The target is small ribosomal subunit protein bS16 from Bdellovibrionota.

Target sequence: MAVSIRLSRQGAKKHPQYLIVAVDSQSKRDGEYLEKLGHYYPKAKTQAEKIEINAEALKAWQAKGAQLSQTVGQLVKTLAK

Starting antibody Fv, numbered sequentially along each chain: VH: QVQLQESGPGLVKPSETLSLTCTVSGSSVDDYSWHWVRQPPGKGLEGLGVIGVVGNAYYNSALMSRVTISKDNSKSQVSLKMSSLTAADTAVYYCARFNKDEGMDVWGQGTTVTVSS VL: DIQMTQSPSSLSASLGDRVTISCSASQGTFRFLNWYQQKPDGTVKLLIYYARNLHSGVPSRFSGSGSGTDYTLTISSLQPEDIATYYCQQDQRAPVTFGGGTKLEIK

Predicted complex (target, then binder):
């Protein structure tokens, strides 16, 4: 099973809020998640509220060959600073 | 108003296959994930598995060889099949709508299944 | 699978008491934790989602707290209709799993 790490839109309303999830790469869009890894609230006031990622789980999925979406890859680079 | 109703046999013999149906009104089956959860007498809730919006399913690891969850939007139904029944499978069986932002926000009233010779 | 442990398994309290119920996970769930109420007739309802958020229609005397592996459900002033069994449940990793439940009775 190929796994990708990507954003999943949270809620029904206009404010962009996302879960960061591990999903089967062969699932159609909006497939059921394997694991919720964190959140991304791009409109939050502070960096601590804006993004949180379970770094241990992310590392474990990458070690199994999981691929980060372009957007998640950029977010992870931002946190490494 | 969303309502869920479980239905199926009340008494089933060991080694047979259980088939349960959850009939959904007031919600599209294709807009949410759906769980089956059971509760043996005097015990707690145990998740059996989930079927997602696009039809992918994930199961309780201890039961995954015996459990299949499916859905049929045209009938507004979510179904559970469980093979190779034993007395340990005696329980109340619930279906629940899962909202990934809020958890299991709507539950059925449950249906009792007894596995007995 | 993530194991969930609740304590106590049962509890008796007086009307008006502040009641707390604990839930511990075998690994951190990042607040992806929900609380449910099961009435004696078997009816199950969502109380709290994402550790701290009150589900629509739930009385404000219910609250949730915690992070990491340790979470708490609090009833600020126990009412007669709160006789029930309470379950925590993680939805961080498939498959979702429940705690063993806490049966609440009124003295």
């Amino acid at each position: 099973m190929a796994v990708s790490i990507r954003l999943s839109r949270q809620g029904a309303k206009k404010h962009p809020q996302y879960l960061i999830v591990a999903v089967d790469s062969q699932s159609k869009r909006d497939g059921e998640y394997l694991e919720k890894l964190g959140h991304y609230y791009p409109k939050a006031k502070t960096q601590a509220e804006k993004i949180e990622i379970n770094a241990e789980a992310l590392k474990a999925w990458q070690a199994k060959g999981a691929q980060l979406s372009q957007t998640v890859g950029q977010l992870v680079k931002t946190l490494a600073k | 108003q969303v309502q869920l109703q479980e239905s199926g046999p009340g008494l089933v013999k060991p080694s047979e296959t259980l088939s349960l149906t959850c009939t959904v009104s007031g919600s599209s089956v294709d807009d949410y994930s759906w769980h089956w959860v059971r509760q043996p007498p005097g015990k707690g809730l145990e998740g059996l598995g989930v079927i997602g919006v696009v039809g992918n399913a994930y199961y309780n690891s201890a039961l995954m060889s015996r459990v299949t969850i499916s859905k049929d939007n045209s009938k507004s139904q979510v179904s559970l099949k469980m093979s190779s029944l034993t007395a340990a499978d005696t329980a109340v069986y619930y279906c629940a709508r899962f909202n990934k932002d809020e958890g299991m926000d709507v539950w059925g009233q449950g249906t009792t299944v007894t596995v007995s010779s | 699978d993530i194991q969930m442990t609740q304590s106590p398994s049962s509890l008796s309290a007086s009307l008006g008491d502040r009641v707390t119920i604990s839930c511990s996970a075998s690994q951190g769930t990042f607040r992806f934790l929900n609380w449910y109420q099961q009435k004696p007739d078997g009816t199950v309802k969502l109380l709290i989602y994402y550790a701290r958020n009150l589900h629509s229609g739930v009385p404000s005397r219910f609250s949730g707290s915690g992070s990491g592996t340790d979470y708490t459900l609090t009833i600020s002033s126990l009412q007669p209709e709160d006789i029930a069994t309470y379950y925590c449940q993680q939805d961080q990793r498939a498959p979702v799993t429940f705690g063993g439940g806490t049966k609440l009775e009124i003295k």

All structures and outcomes here are predicted by computation, and none is measured.

## Variant 1: VH 56, VL 32 and 94

Mutating N to L at VH position 56, F to A at VL position 32 and A to Q at VL position 94 ranks worse than the starting design, which remains the reference. VH L56 touches target D24 but cannot make the asparagine's hydrogen bond to the target E32 backbone. VL A32 lacks the ring that lies against target L19, K36 and G38, while VL Q94 keeps its backbone bond to target L34. Either loss could explain the result.

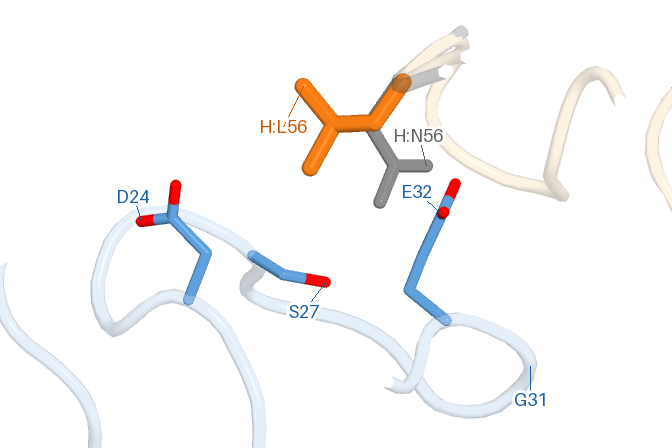
N to L at VH position 56, old side chain gray and new orange, with target D24, G31 and E32 in blue. These views use one predicted model apiece and draw its polar contacts as dashes; only those that persist from model to model count as bonds in the text.

## Variant 2: VL 93

R to K at VL position 93 leaves predicted binding about the same, so arginine stays. Lysine still rests against target E35 but forms no salt bridge, suggesting that this charge pair contributes little.

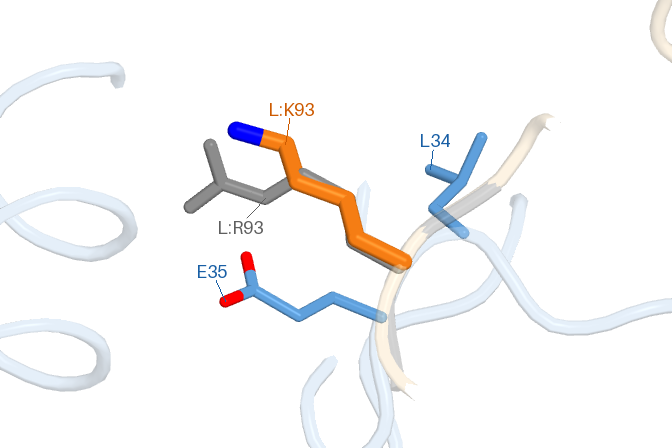
R to K at VL position 93, beside target L34 and E35.

## Variant 3: VH 56, VL 50 and 91

N to K at VH position 56, Y to L at VL position 50 and D to K at VL position 91 produce a large predicted loss. VH K56 pairs with target D24, but VL 50 loses its hydrogen bond to target H39, VL 91 loses its salt bridge to target K36, and the antibody shifts. Placing a positive charge near that target lysine is a plausible cause.

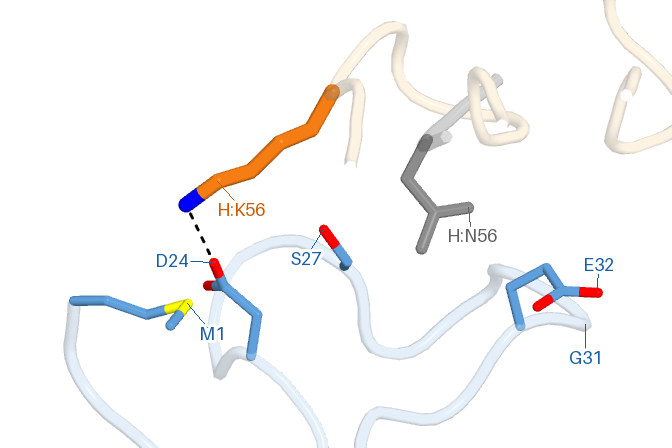
N to K at VH position 56, with target D24, G31 and E32.

## Variant 4: VH 101, VL 92

With D to E at VH position 101 and Q to S at VL position 92, the design ranks better and becomes the reference. VH E101 gives up a hydrogen bond to the target G11 backbone. VL S92 drops the glutamine's side-chain contacts but keeps the backbone bond to target K36. These losses do not explain the gain, although new packing of VH K100 against target Y33 may help.

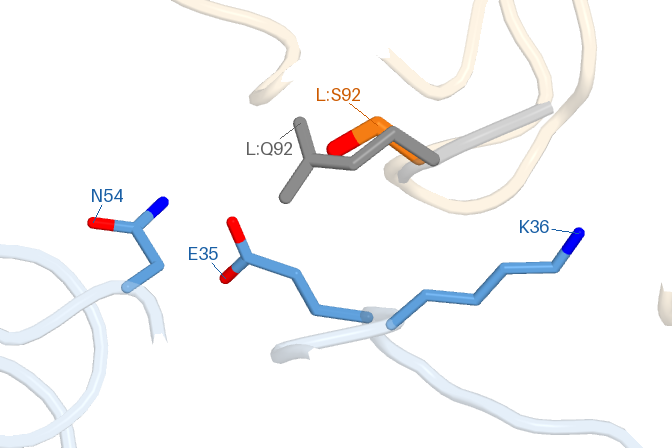
Q to S at VL position 92, near target E35, K36 and N54.

## Variant 5: VH 53

The predicted effect of V to P at VH position 53 is neutral, and valine is retained. Valine has no consistent target contact here and proline only grazes target D30 and E32, so little changes at the interface.

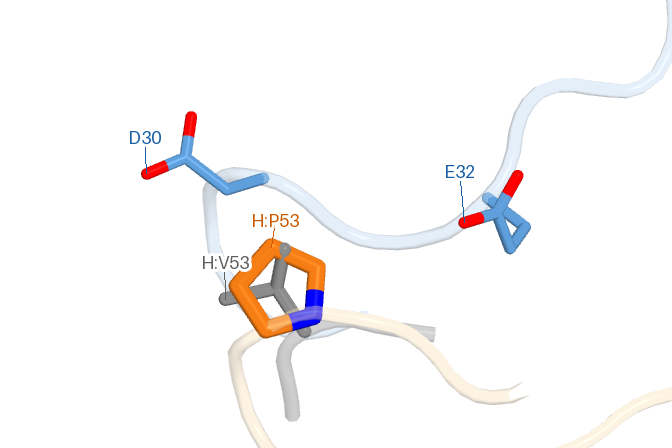
V to P at VH position 53, beside target D30 and E32.

## Variant 6: VH 56 and 98, VL 94

Combining N to L at VH position 56, F to L at VH position 98 and A to P at VL position 94 weakens predicted binding. VH L56 gains packing against target R29 and E32, but VH L98 loses the phenylalanine's contact with target Y33. VL P94 touches that tyrosine, yet the backbone bond to target L34 disappears, as expected for a residue with no amide hydrogen to donate.

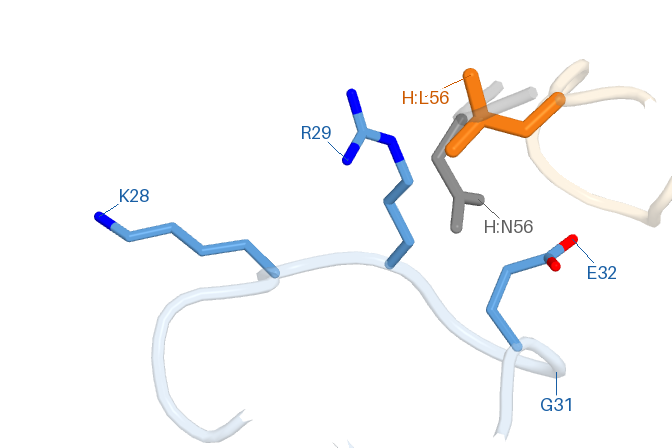
N to L at VH position 56, with target R29, G31 and E32.

## Variant 7: VH 100

K to G at VH position 100 makes the design less likely to bind, by the model. The backbone hydrogen bond to target K36 survives, but packing against target Y33 is gone. Since this mutation comes alone, it suggests that the side chain matters, perhaps because lysine's long hydrocarbon stem covers the ring. Glycine may also loosen the loop.

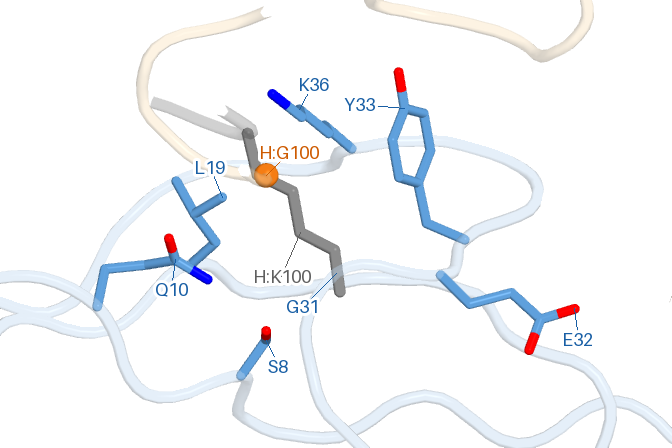
K to G at VH position 100, among target Q10, L19, Y33 and K36.

## Variant 8: VH 58

Y to H at VH position 58 brings a predicted gain and joins the reference. Both rings lie against target E32, so the contacts do not explain the difference. A smaller ring that can carry positive charge may suit this acidic neighbor, but that is conjecture.

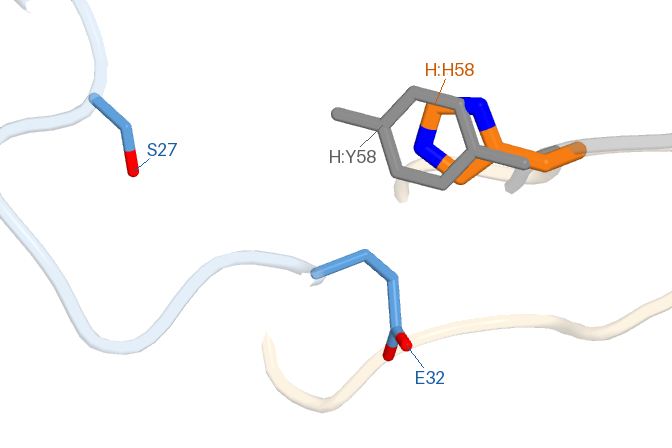
Y to H at VH position 58, near target S27 and E32.

## Variant 9: VH 52, VL 32 and 91

This variant carries G to L at VH position 52, F to Y at VL position 32 and D to S at VL position 91, and it ranks far worse. VL Y32 keeps contact with target K36 and hydrogen bonds to the target G38 backbone, but neutral VL S91 cannot form the salt bridge. VH L52 adds bulk against target G31, and both VH F98 and VH K100 lose target Y33. Crowding and the missing charge could each contribute.

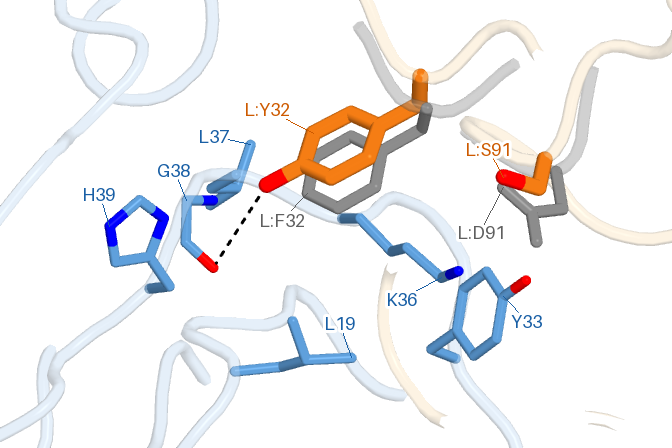
F to Y at VL position 32 and D to S at VL position 91, with target Y33, K36 and G38.

## Variant 10: VH 100, VL 91 and 94

Predicted binding is much weaker after K to R at VH position 100, D to N at VL position 91 and A to G at VL position 94. VH R100 trades packing against target Y33 for polar bonds to target S8 and D30. VL N91 reduces the salt bridge with target K36 to a hydrogen bond, and VL G94 keeps its backbone bond but may add flexibility. The new polar contacts apparently do not compensate.

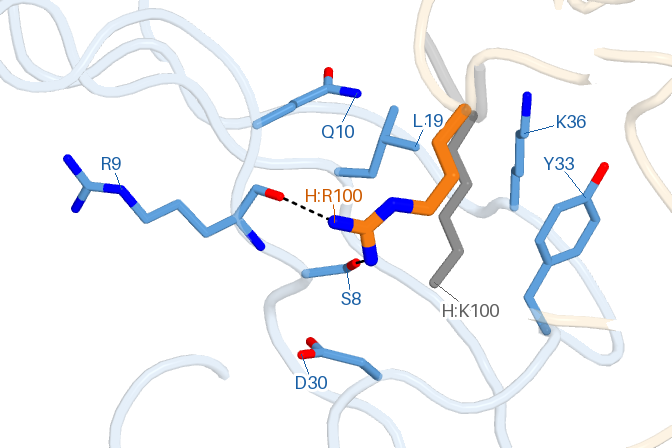
K to R at VH position 100, with target S8, D30, Y33 and K36.

## Variant 11: VH 101, VL 32 and 91

E to Y at VH position 101, F to D at VL position 32 and D to Q at VL position 91 have a negative predicted effect. VH Y101 makes fuller contact with target Q10, Q17 and L19. The salt bridge to target K36 moves from VL 91 to VL 32, which no longer covers target G38, and VL Y50 loses target H39. The VL losses could be masking a useful VH mutation.

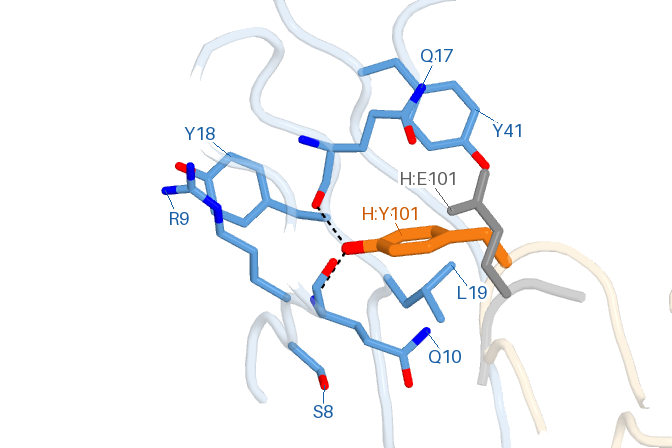
E to Y at VH position 101, beside target Q10, Q17 and L19.

## Variant 12: VH 50, VL 30 and 92

Together, V to T at VH position 50, F to I at VL position 30 and S to W at VL position 92 rank far worse. The model cannot place this antibody reliably, so its new contacts are unknown. In the reference, VH V50 only brushes target E32, whereas VL F30 covers target L37, E52, I53 and N54. Losing that ring, or fitting tryptophan where the two backbones meet at VL 92, might disrupt the interface.

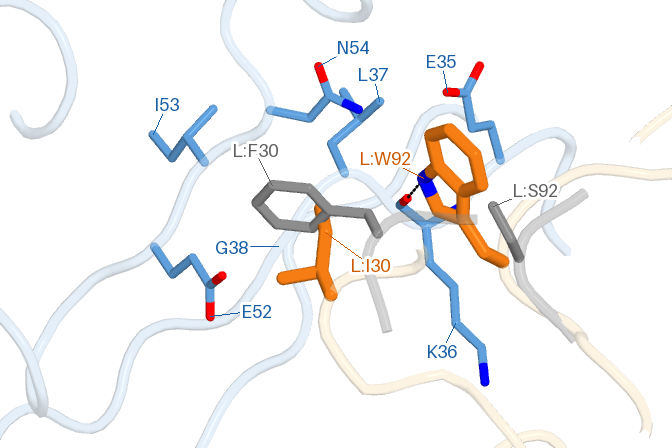
F to I at VL position 30 and S to W at VL position 92, with target K36, L37 and E52 to N54.

## Variant 13: VH 53, VL 31 and 32

V to T at VH position 53, R to H at VL position 31 and F to S at VL position 32 leave the design far less likely to bind, by the model. VH T53 adds a hydrogen bond to the target D30 backbone. However, VL H31 loses the salt bridge to target E52, and little VL S32 cannot cover target K36 and G38. These losses probably outweigh the added bond.

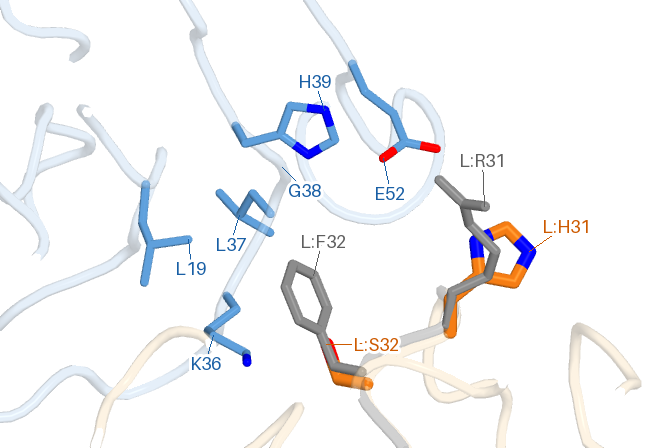
R to H at VL position 31 and F to S at VL position 32, near target K36, G38 and E52.

## Variant 14: VH 54, VL 30 and 96

For V to D at VH position 54, F to V at VL position 30 and V to M at VL position 96, the predicted effect is strongly negative. VL V30 no longer reaches target L37 or I53. VL M96 meets target Y33 while VH K100 loses it. VH D54 touches target G31, between acidic target D30 and E32, so repulsion may compound the lost packing.

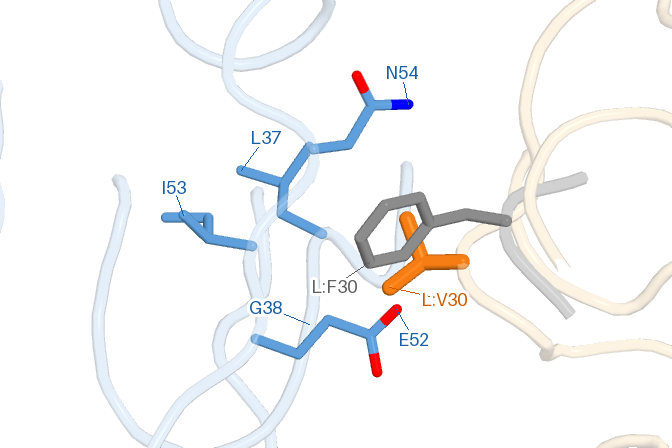
F to V at VL position 30, with target L37, E52, I53 and N54.

## Variant 15: VH 33

S to R at VH position 33 causes a large predicted loss on its own. Arginine turns a hydrogen bond with target E32 into a salt bridge, but also brings positive charge close to target K36. VH F98 and VH K100 both lose target Y33, and the latter's backbone bond to target K36 breaks. The site seems to need a small residue that leaves its neighbors in place.

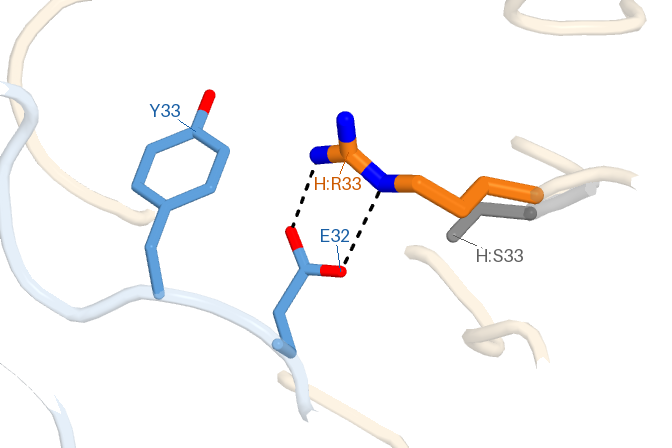
S to R at VH position 33, beside target E32 and Y33.

## Variant 16: VH 100, VL 91

Pairing K to E at VH position 100 with D to E at VL position 91 ranks worse. VL E91 preserves the aspartate's contacts, including the salt bridge. Suspicion therefore falls on VH E100, which abandons target G31, Y33 and K36 for a backbone bond to target Q10, though neither mutation is tested alone.

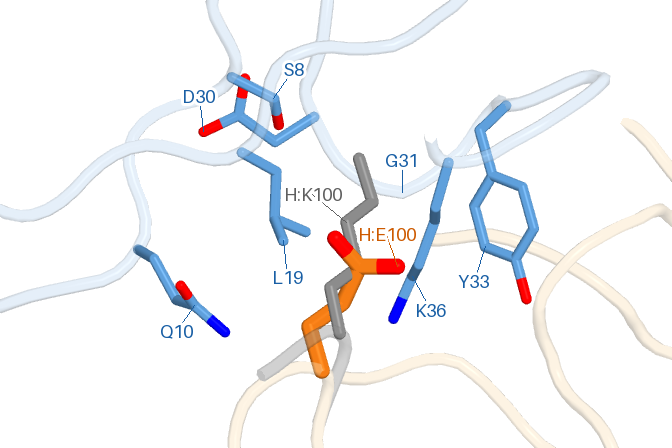
K to E at VH position 100, among target Q10, G31, Y33 and K36.

## Variant 17: VH 56, 100 and 101

With N to T at VH position 56, K to I at VH position 100 and E to H at VH position 101, predicted binding is stronger, and all three enter the reference. VH T56 gives up only a glancing contact. VH I100 keeps the backbone bond to target K36 and nestles against target Q10, L19 and Y33. VH H101 lies against target A12, H15, Q17, Y18 and L19, a surface the glutamate only skims. Fuller packing by this loop, CDR-H3, probably explains the gain, but no single mutation can be credited.

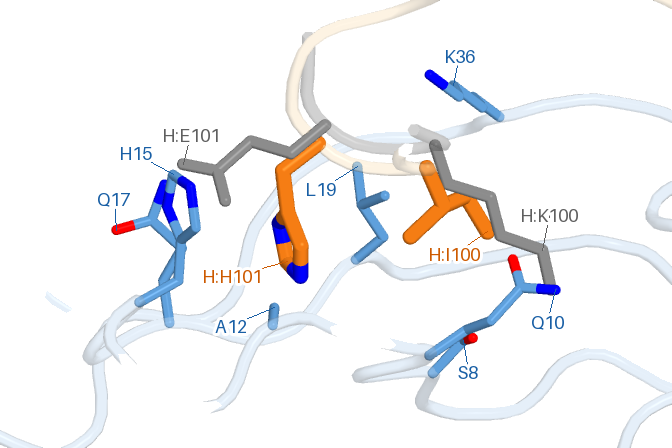
K to I at VH position 100 and E to H at VH position 101, with target Q10, H15, Q17 and L19.

## The resulting design

Variant 17 is the best overall and ranks far better than the start, with a confidently predicted interface. It carries VH T56, H58, I100 and H101, together with VL S92.

Final sequence: VH: QVQLQESGPGLVKPSETLSLTCTVSGSSVDDYSWHWVRQPPGKGLEGLGVIGVVGTAHYNSALMSRVTISKDNSKSQVSLKMSSLTAADTAVYYCARFNIHEGMDVWGQGTTVTVSS VL: DIQMTQSPSSLSASLGDRVTISCSASQGTFRFLNWYQQKPDGTVKLLIYYARNLHSGVPSRFSGSGSGTDYTLTISSLQPEDIATYYCQQDSRAPVTFGGGTKLEIK

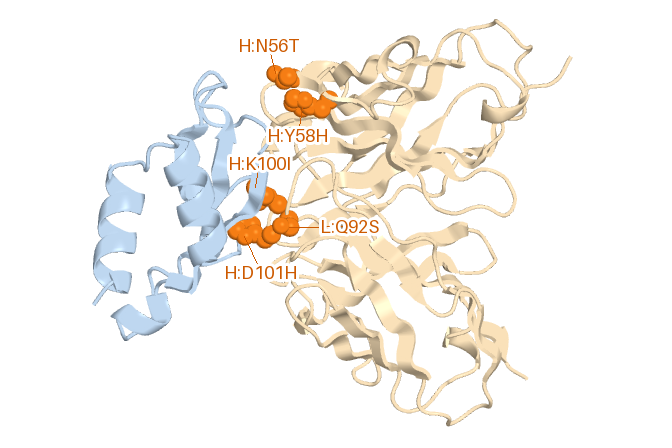
The final complex, with the target pale blue, the binder pale orange and side chains that differ from the start as orange spheres.

## What this target wants

The predictions favor a binder that covers target Y33 and surrounds target K36. On VH, that means an aromatic F98 and a side chain with nonpolar bulk at position 100, such as isoleucine, since lost packing against target Y33 recurs among the poorer variants. They also favor small, polar S33 and histidine at 58 beside target E32, and probably a ring at VH 101 against target Q17 and L19.

On VL, the favored pattern is phenylalanine at 30 and 32, an acid at 91 facing target K36, and backbone hydrogen bonds from small residues at 92 and 94. VL R31 and Y50 add polar contacts to target E52 and H39. This evidence is less direct, because these positions change only in combinations.

The predictions argue against a bulky positive residue at VH 33 and glycine at VH 100 and, more tentatively, against shrinking the VL phenylalanines, removing the acid at VL 91 or placing proline at VL 94. A new salt bridge or hydrogen bond appears to be a poor trade when it costs the packing around target Y33 and K36.